A protein surface that mixes greasy side chains, charged groups and backbone poses a chemical problem: a binder must cover the nonpolar parts without stranding polar groups away from water. Here that surface belongs to a DUF1330 domain-containing protein from Chloroflexota, and the binder is a nanobody. All structures, and the effect of every substitution, are computed rather than measured.

Target sequence: MSSLYELKYDELLAEFDRYVIEHPEFVSQVPDGALIVLVDNNDPEFSRHSLDISRRYHLHDDTPDRPVVYVDVGELAPARSRLIRPRVVSAPIQLAHV

Starting nanobody: QVKLEESGGGLVQAGRSLRLSCAASEHSQKIRLMGWFRQAPGKERESVAVILSDTGAASYADSVKGRFTISRDNAKKTLYLQMNSLKPEDTAVYYCAALVSFPVPFHSWGQGTQVTVSS

This is the structural model for those sequences.
Amino acid sequence: MSSLYELKYDELLAEFDRYVIEHPEFVSQVPDGALIVLVDNNDPEFSRHSLDISRRYHLHDDTPDRPVVYVDVGELAPARSRLIRPRVVSAPIQLAHV
Amino acid sequence: QVKLEESGGGLVQAGRSLRLSCAASEHSQKIRLMGWFRQAPGKERESVAVILSDTGAASYADSVKGRFTISRDNAKKTLYLQMNSLKPEDTAVYYCAALVSFPVPFHSWGQGTQVTVSS
Repeated sequence: MSSLYELKYDELLAEFDRYVIEHPEFVSQVPDGALIVLVDNNDPEFSRHSLDISRRYHLHDDTPDRPVVYVDVGELAPARSRLIRPRVVSAPIQLAHV
Repeated sequence: QVKLEESGGGLVQAGRSLRLSCAASEHSQKIRLMGWFRQAPGKERESVAVILSDTGAASYADSVKGRFTISRDNAKKTLYLQMNSLKPEDTAVYYCAALVSFPVPFHSWGQGTQVTVSS
């Protein structure tokens, strides 16, 4: 159960990083010292788990008024392979030693 | 926690170059993205350049494309901004920022380094 959460969260972080590269103004909109929490309104169990982790962090947080920014990931575009024209090849002669 | 310290600012003539550095302290947190931002007097802080730590993919504000280059030296844990063909409108305080992994807090900006470009 926690590994499924971690897998989804890691995938969403990768997509979030790609979004930030295309929209770098987002970083300047985040308050200094803020905790960024990804949530998914279409997946309440995932979102509840994210909120629970955020709450546990705040219980032991040495900063009492830390801002929290919630980012609803919304709907994802359909997944697509990033491979461009993969090819079947013979074993390259030099591959074994490089 | 990650601490960021900028350096390399100063007064330069238009058309000249500067190189800014941002040193990141030793840390256990994974930095996913780093960037340079700037704030001119009376204006909002704006993005200048950002770079993904894993891939090195970078994005630039339109006003600096072709003139500025962001880069990272993993061995020194240092972020750079090479600023060429400087213009008076580049005058600002330049800040370094880093985005780290959840659930660790997004670290605040560095203290900033002043860049002043005279005509």

Numbering is sequential along each chain, not by an antibody scheme. Each candidate is built on and compared with the reference, the best design so far.

## Candidate 1

Problem: Does A57V reduce the binder's affinity for the target?

Solution: No, predicted affinity stays about the same. Alanine and valine alike only graze target Ile21 from CDR2, so the extra methyl groups seem to find little to cover. The starting design remains the reference.

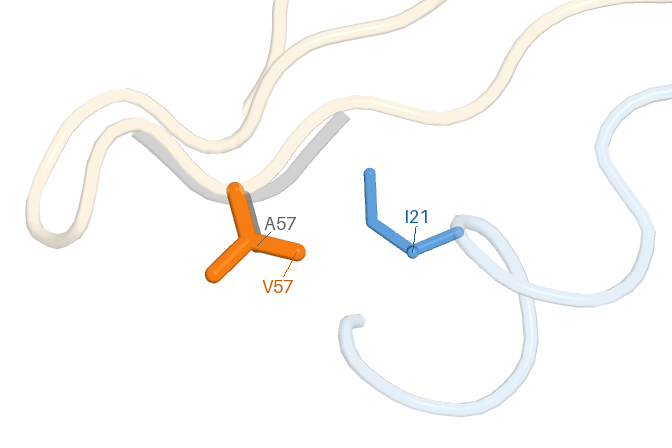
A57V beside target Ile21, with the old side chain gray, the new one orange and target residues blue. Only one of the repeated predictions is pictured each time, with dashes for its possible hydrogen bonds; the text follows the consensus of the predictions, so the two can differ.

## Candidate 2

Problem: Would L33P/F102Y/S108T bind weaker than the reference, or stronger?

Solution: Weaker, the prediction says, and it is dropped. In the reference, CDR1 Leu33 rests on target Val20 and Ile21, while CDR3 positions 102 and 108 make no lasting contact. Proline could disturb that packing, but the variant has no reliable pose to check.

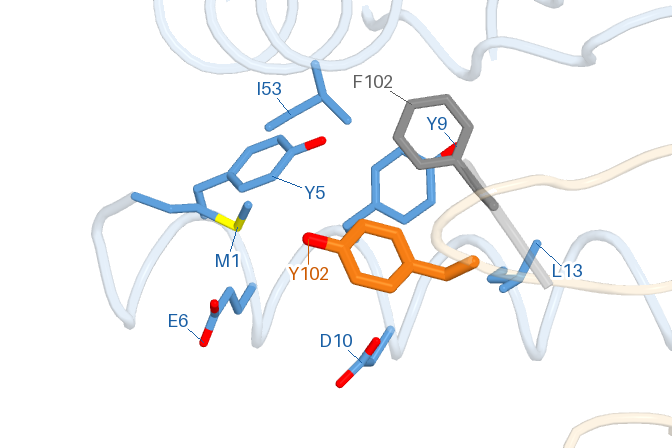
F102Y with target Tyr5, Tyr9, Leu13 and Ile53.

## Candidate 3

Problem: Predict the outcome of L99K/F106L/S108A on complex formation.

Solution: Complex formation is predicted to be disfavored, so the reference stays. All three changes lie in CDR3, where Leu99 lies against target Phe16 and Phe106 skims target residues 33–36. Burying lysine's charge could be costly, though the pose is too uncertain to assign blame.

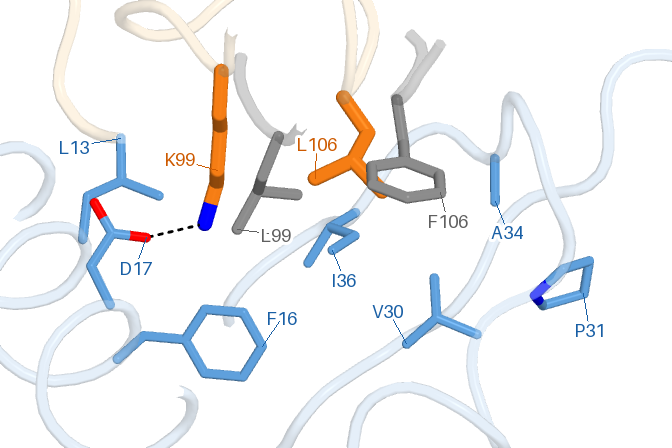
F106L/L99K with target Phe16, Ala34 and Ile36.

## Candidate 4

Problem: Is the P105L variant a weaker or stronger partner?

Solution: Stronger, by prediction, and it becomes the reference. In CDR3, proline only brushes target Ala34 and Leu35. Leucine nestles among target Leu13, Phe16, Ile36 and Leu38, and its backbone hydrogen-bonds to Ile36. It offers both greater nonpolar reach and the backbone NH that proline lacks, which probably explains the gain.

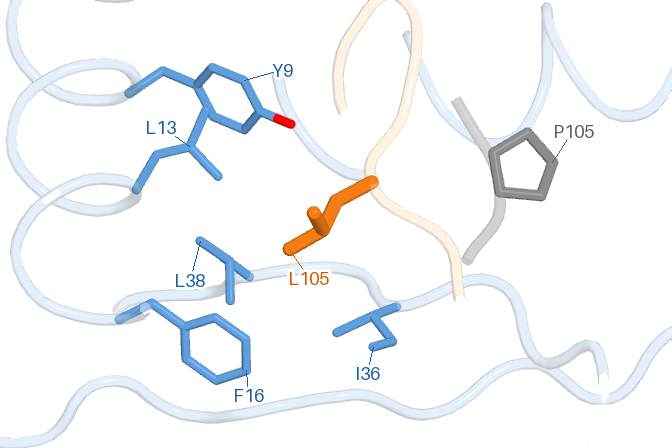
P105L with target Leu13, Phe16, Ile36 and Leu38, the old binder overlaid on the new pose.

## Candidate 5

Problem: Does binding survive H107S intact?

Solution: Yes, and it is predicted to improve, so Ser107 is kept. This CDR3 residue gives up histidine's packing on target Val27 and Val30 but hydrogen-bonds to the backbone of target Pro31, Gly33 and Ala34. Backbone pairing also extends from Ala34 to Gly33. A small hydroxyl seems to suit this turn.

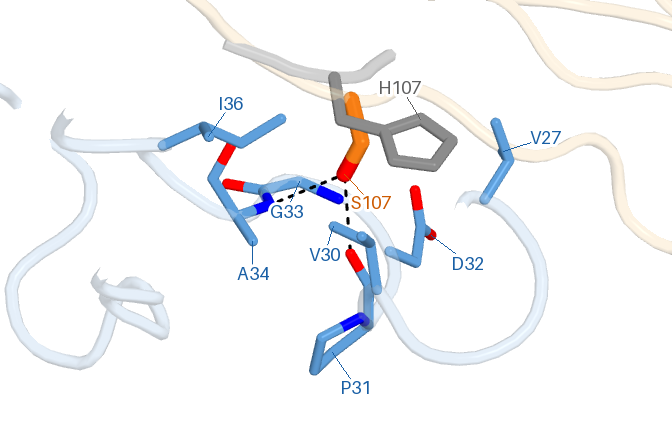
H107S with target Pro31, Gly33 and Ala34.

## Candidate 6

Problem: Does L52Y/S59A/F102L reduce affinity?

Solution: Yes, predicted affinity falls sharply, and the set is rejected. In the reference, CDR2 Leu52 sits on target Asp17 and Ile21, Ser59 hydrogen-bonds to Ile21's backbone, and CDR3 Phe102 grazes target Tyr57. Alanine cannot make serine's bond and tyrosine may crowd the helix, but no dependable pose emerges to test either idea.

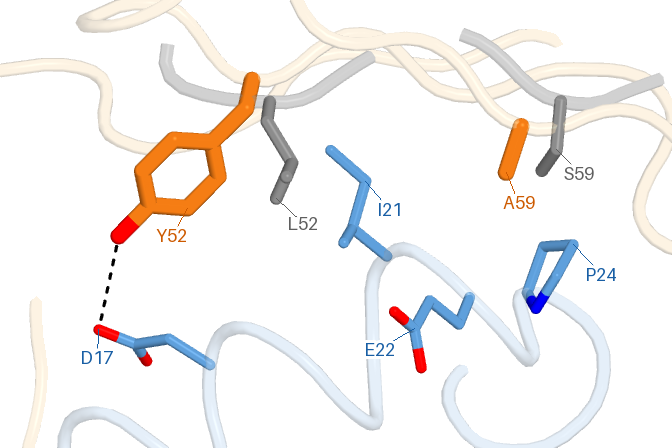
L52Y/S59A with target Asp17 and Ile21.

## Candidate 7

Problem: Would L33F/S101H/F106Q bind weaker than the reference, or stronger?

Solution: Stronger, as modelled, and all three carry forward. CDR1 Phe33 extends leucine's coverage from target Val20 to Val27. In CDR3, His101 hydrogen-bonds to target Tyr9 and touches Leu13, where serine had no steady partner. Gln106 keeps target Leu35 and Arg66 but releases Tyr57. The added contacts plausibly help, though credit cannot be divided.

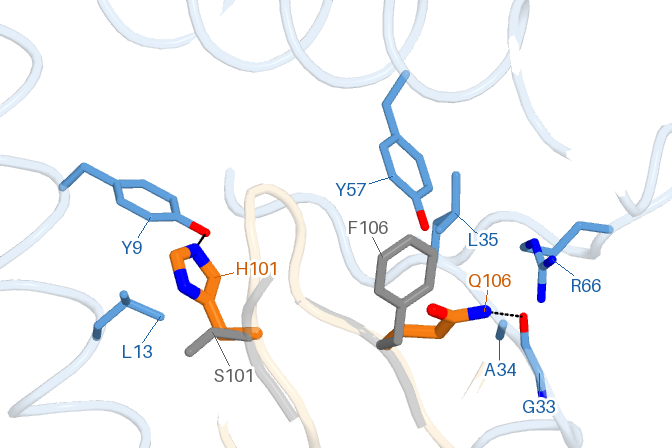
F106Q/S101H with target Tyr9, Leu13, Leu35 and Arg66.

## Candidate 8

Problem: Predict the outcome of R32K/V50E/L52I on complex formation.

Solution: It is predicted to be strongly disfavored, and the reference holds. CDR1 Lys32 loses arginine's salt bridge to target Asp17 and its contact with Leu13. In CDR2, Glu50 puts a carboxylate where valine met nonpolar target Ile21 and Pro24, and Ile52 lets go of Asp17. Both the lost ion pair and the misplaced charge may contribute.

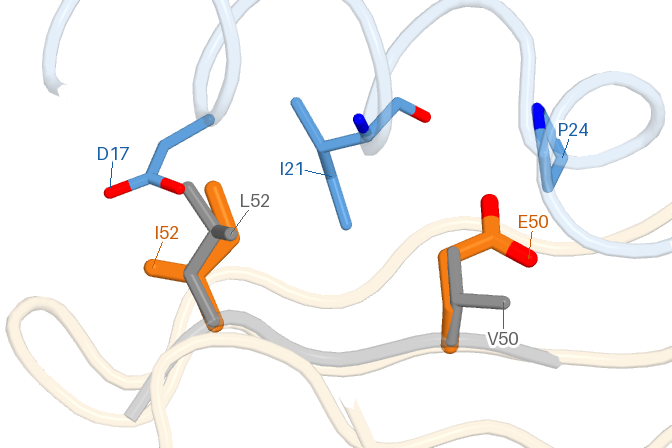
V50E/L52I with target Asp17, Ile21 and Pro24.

## Candidate 9

Problem: Is R32V/L99M/Q106V a weaker or stronger partner?

Solution: Much weaker, by prediction, so it is discarded. Met99 adds target Phe16 and Ile36, and Val106 exchanges target Arg66 for Gly33 and Tyr57. Val32, however, cannot form a salt bridge with target Asp17, and binder His101 loses its bond to target Tyr9. Extra packing apparently does not repay these polar losses.

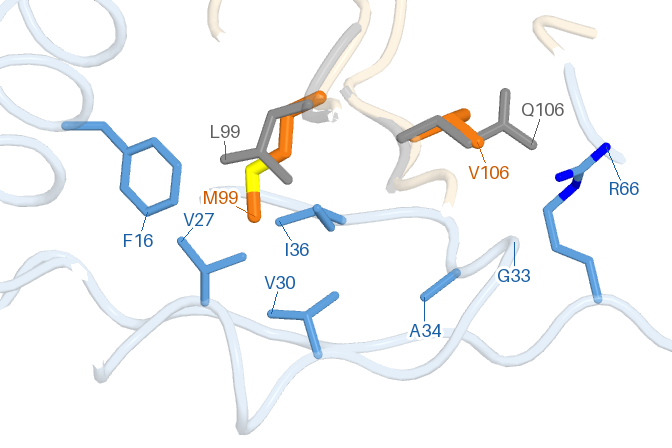
Q106V/L99M with target Phe16, Gly33, Ile36 and Arg66.

## Candidate 10

Problem: Does binding survive S53W/P103Q/V104I intact?

Solution: Yes, predicted binding improves, making this the reference. In CDR3, Ile104 keeps valine's contacts with target Leu35 and Tyr57 and also reaches Ser54, while Gln103 touches Tyr57 more lightly than proline. CDR2 position 53 stays unengaged. Fuller packing at 104 is a plausible cause, but is not isolated.

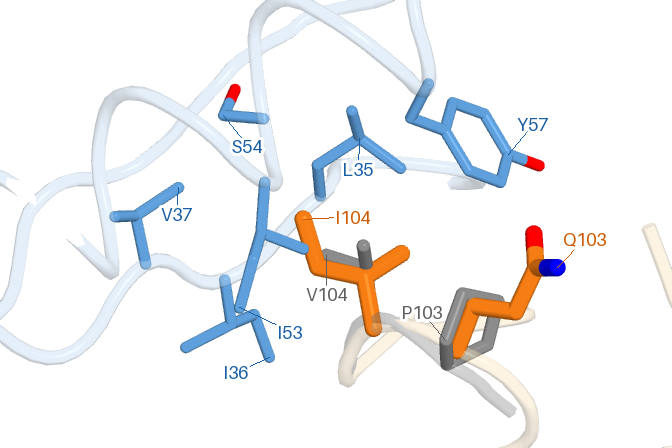
V104I/P103Q with target Leu35, Ile53, Ser54 and Tyr57.

## Candidate 11

Problem: Does F33W/L52P/I104L reduce affinity?

Solution: Yes, the computed result is weaker, and the reference stays. Trp33 covers the same target Val20, Ile21 and Val27 as phenylalanine, and Leu104 adds target Ile53. Pro52 loses target Asp17 and may distort CDR2, where Ser59 slips off target Ile21. The binder's Gln1 also loses its hydrogen bond to target Asp32.

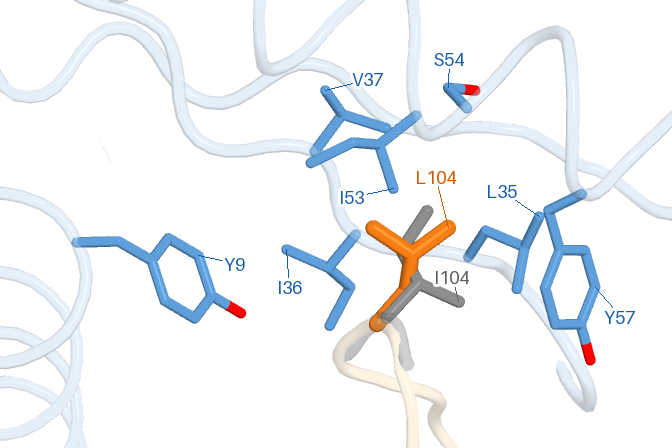
I104L with target Leu35, Ile53, Ser54 and Tyr57.

## Candidate 12

Problem: Would I51Q/L99F/S107R bind weaker than the reference, or stronger?

Solution: Far weaker, the prediction says, so none is kept. Arg107 gains a salt bridge with target Asp32 but loses serine's bonds to Gly33, suggesting a poorer fit in the turn. Phe99 trades target Val20 for Ile36. CDR2 position 51 stays marginal to the interface, although glutamine there could unsettle the nanobody's core.

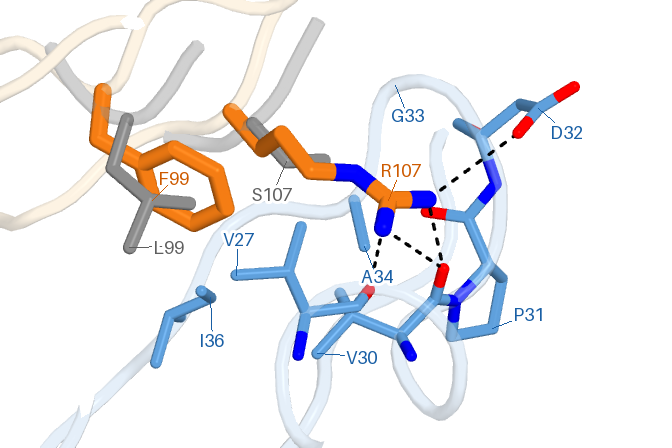
S107R/L99F with target Val27, Asp32, Gly33 and Ile36.

## Candidate 13

Problem: Predict the outcome of L52F/A57V/S108L on complex formation.

Solution: It is predicted to be disfavored, and the set is dropped. Phe52 keeps target Asp17 but loses Ile21. Leu108, like serine, only skims target Asp32 and Gly33, yet neighboring binder Ser107 loses a hydrogen bond to Gly33. A57V was neutral earlier, so suspicion falls on the other two.

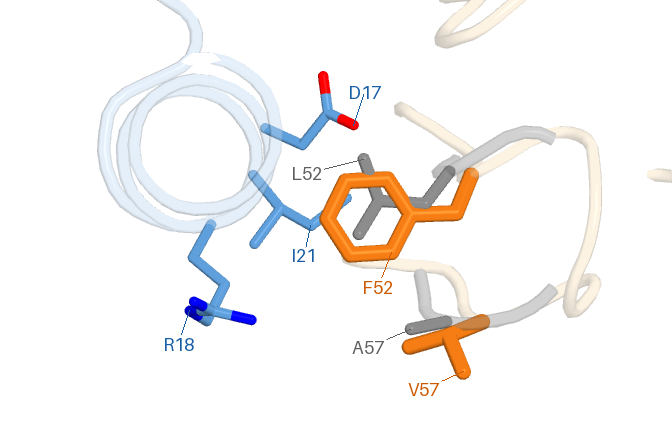
L52F/A57V with target Asp17, Arg18 and Ile21.

## Candidate 14

Problem: Is I51V/I104L/S108D a weaker or stronger partner?

Solution: Weaker, as modelled, leaving the reference in place. Asp108 brings negative charge near target Asp32, and binder Gln106 and Ser107 each lose a hydrogen bond to target Gly33, perhaps through that repulsion. Leu104 swaps target Ser54 for Ile53, while position 51 still just grazes target Ile21.

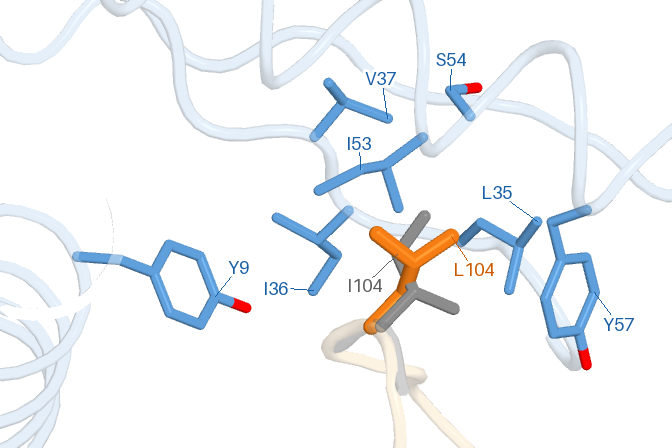
I104L with target Leu35, Ile53, Ser54 and Tyr57.

## Candidate 15

Problem: Does binding survive I51V intact?

Solution: Yes, predicted binding is essentially unchanged, and the reference retains isoleucine. Both side chains have only glancing contact with target Ile21. The previous candidate's loss therefore probably comes from I104L, S108D or both.

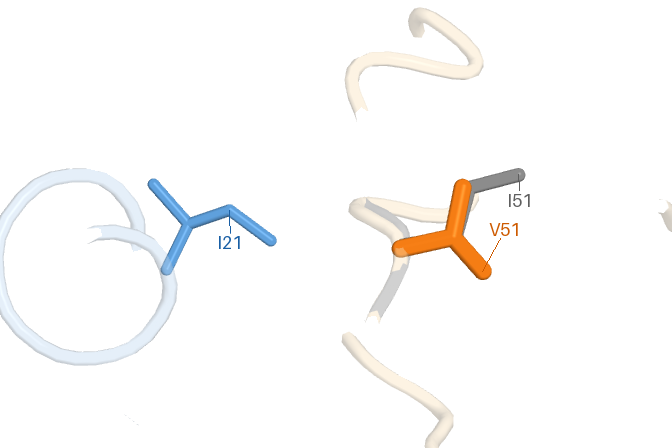
I51V beside target Ile21.

## Candidate 16

Problem: Does L105A reduce affinity?

Solution: Yes, predicted affinity drops steeply, so leucine stays. Alanine preserves the backbone hydrogen bond and packing with target Ile36 but cannot reach Leu13 or Phe16. Binder His101 also loses its bond to target Tyr9. This single change suggests that backbone pairing is not enough: the side chain must fill the hydrophobic pocket.

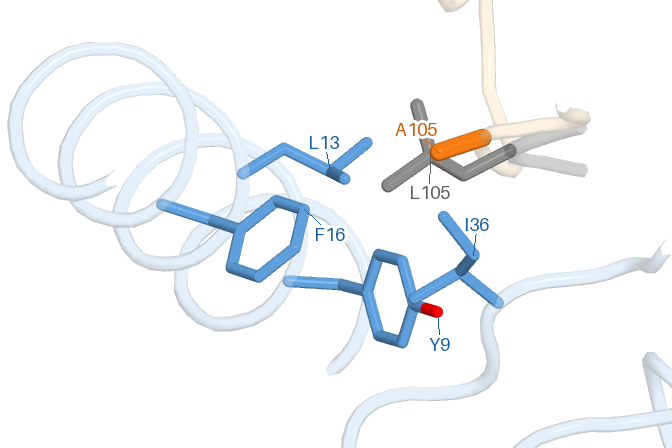
L105A with target Tyr9, Leu13, Phe16 and Ile36.

## Candidate 17

Problem: Would V50Y/L52D/S108T bind weaker than the reference, or stronger?

Solution: Much weaker, by prediction, and it is set aside. Tyr50 leaves target Pro24 for Arg18 and Glu22, hydrogen-bonding to the latter. Asp52 abandons target Asp17 and Ile21, and Thr108 has no steady contact. Added bulk and an acid facing Asp17 may push CDR2 out of position.

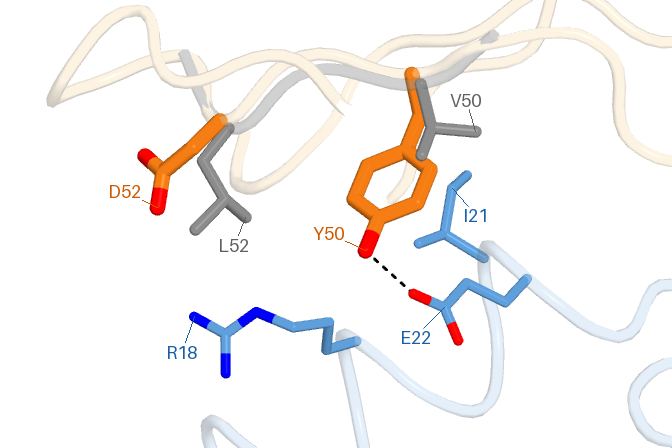
V50Y/L52D with target Arg18, Ile21 and Glu22, the old binder overlaid on the new pose.

## Candidate 18

Problem: Predict the outcome of L105F/Q106S/S107L on complex formation.

Solution: It is predicted to be disfavored, so the reference stands. Phe105 retains leucine's partners and adds target Leu38. Ser106 loses glutamine's hydrogen bond to target Gly33, and Leu107 replaces serine's side-chain bonds with packing on target Val27 and Val30. The polar losses offer an explanation, though phenylalanine may also be too large.

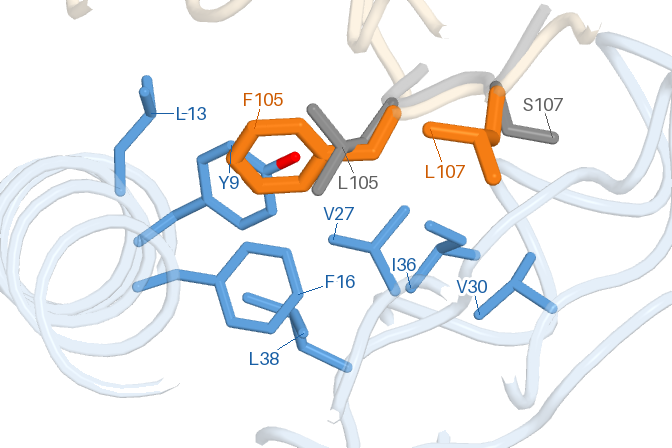
L105F/S107L with target Leu13, Phe16, Val27, Val30 and Leu38.

## The resulting design

Candidate 10 is the best overall, carrying L33F/S53W/S101H/P103Q/V104I/P105L/F106Q/H107S. It is predicted to bind far better than the start, with a confidently modelled interface.

Final nanobody: QVKLEESGGGLVQAGRSLRLSCAASEHSQKIRFMGWFRQAPGKERESVAVILWDTGAASYADSVKGRFTISRDNAKKTLYLQMNSLKPEDTAVYYCAALVHFQILQSSWGQGTQVTVSS

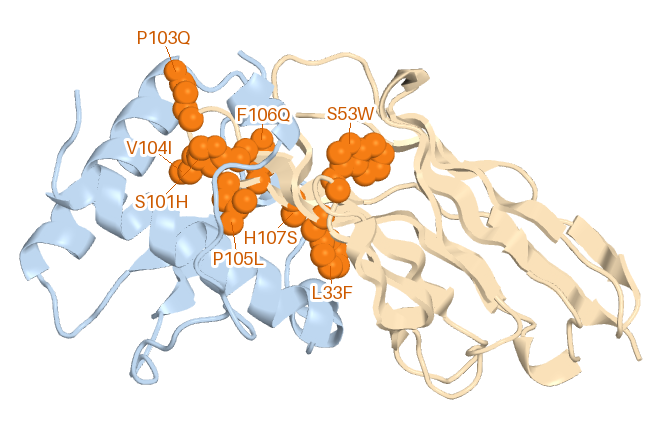
The final complex, with the target pale blue, the binder pale orange and side chains that differ from the start as orange spheres.

## What this target wants

The predictions favor a CDR3 that pairs with the backbone of target residues 33–36. Single substitutions give the firmest evidence: leucine at binder position 105 fills the pocket of target Leu13, Phe16 and Ile36, and serine at 107 hydrogen-bonds into the adjoining turn.

Combined changes support, less certainly, binder His101 against target Tyr9, Ile104 against target Leu35 and Tyr57, and Gln106 against target Gly33. Along the target's helices, the favored design keeps binder Arg32 paired with target Asp17, and uses nonpolar Phe33, Val50, Leu52 and Leu99 to cover target Val20, Ile21, Pro24 and Val27. The nanobody's framework Phe37 and Trp109 extend that cover.

The predictions argue against alanine or proline at 105 and, from combined changes only, against losing Arg32, replacing Leu52, enlarging Ser107, or placing charge against nonpolar patches or acids near target Asp17 and Asp32. Conservative swaps at binder positions 51 and 57 are predicted to make little difference.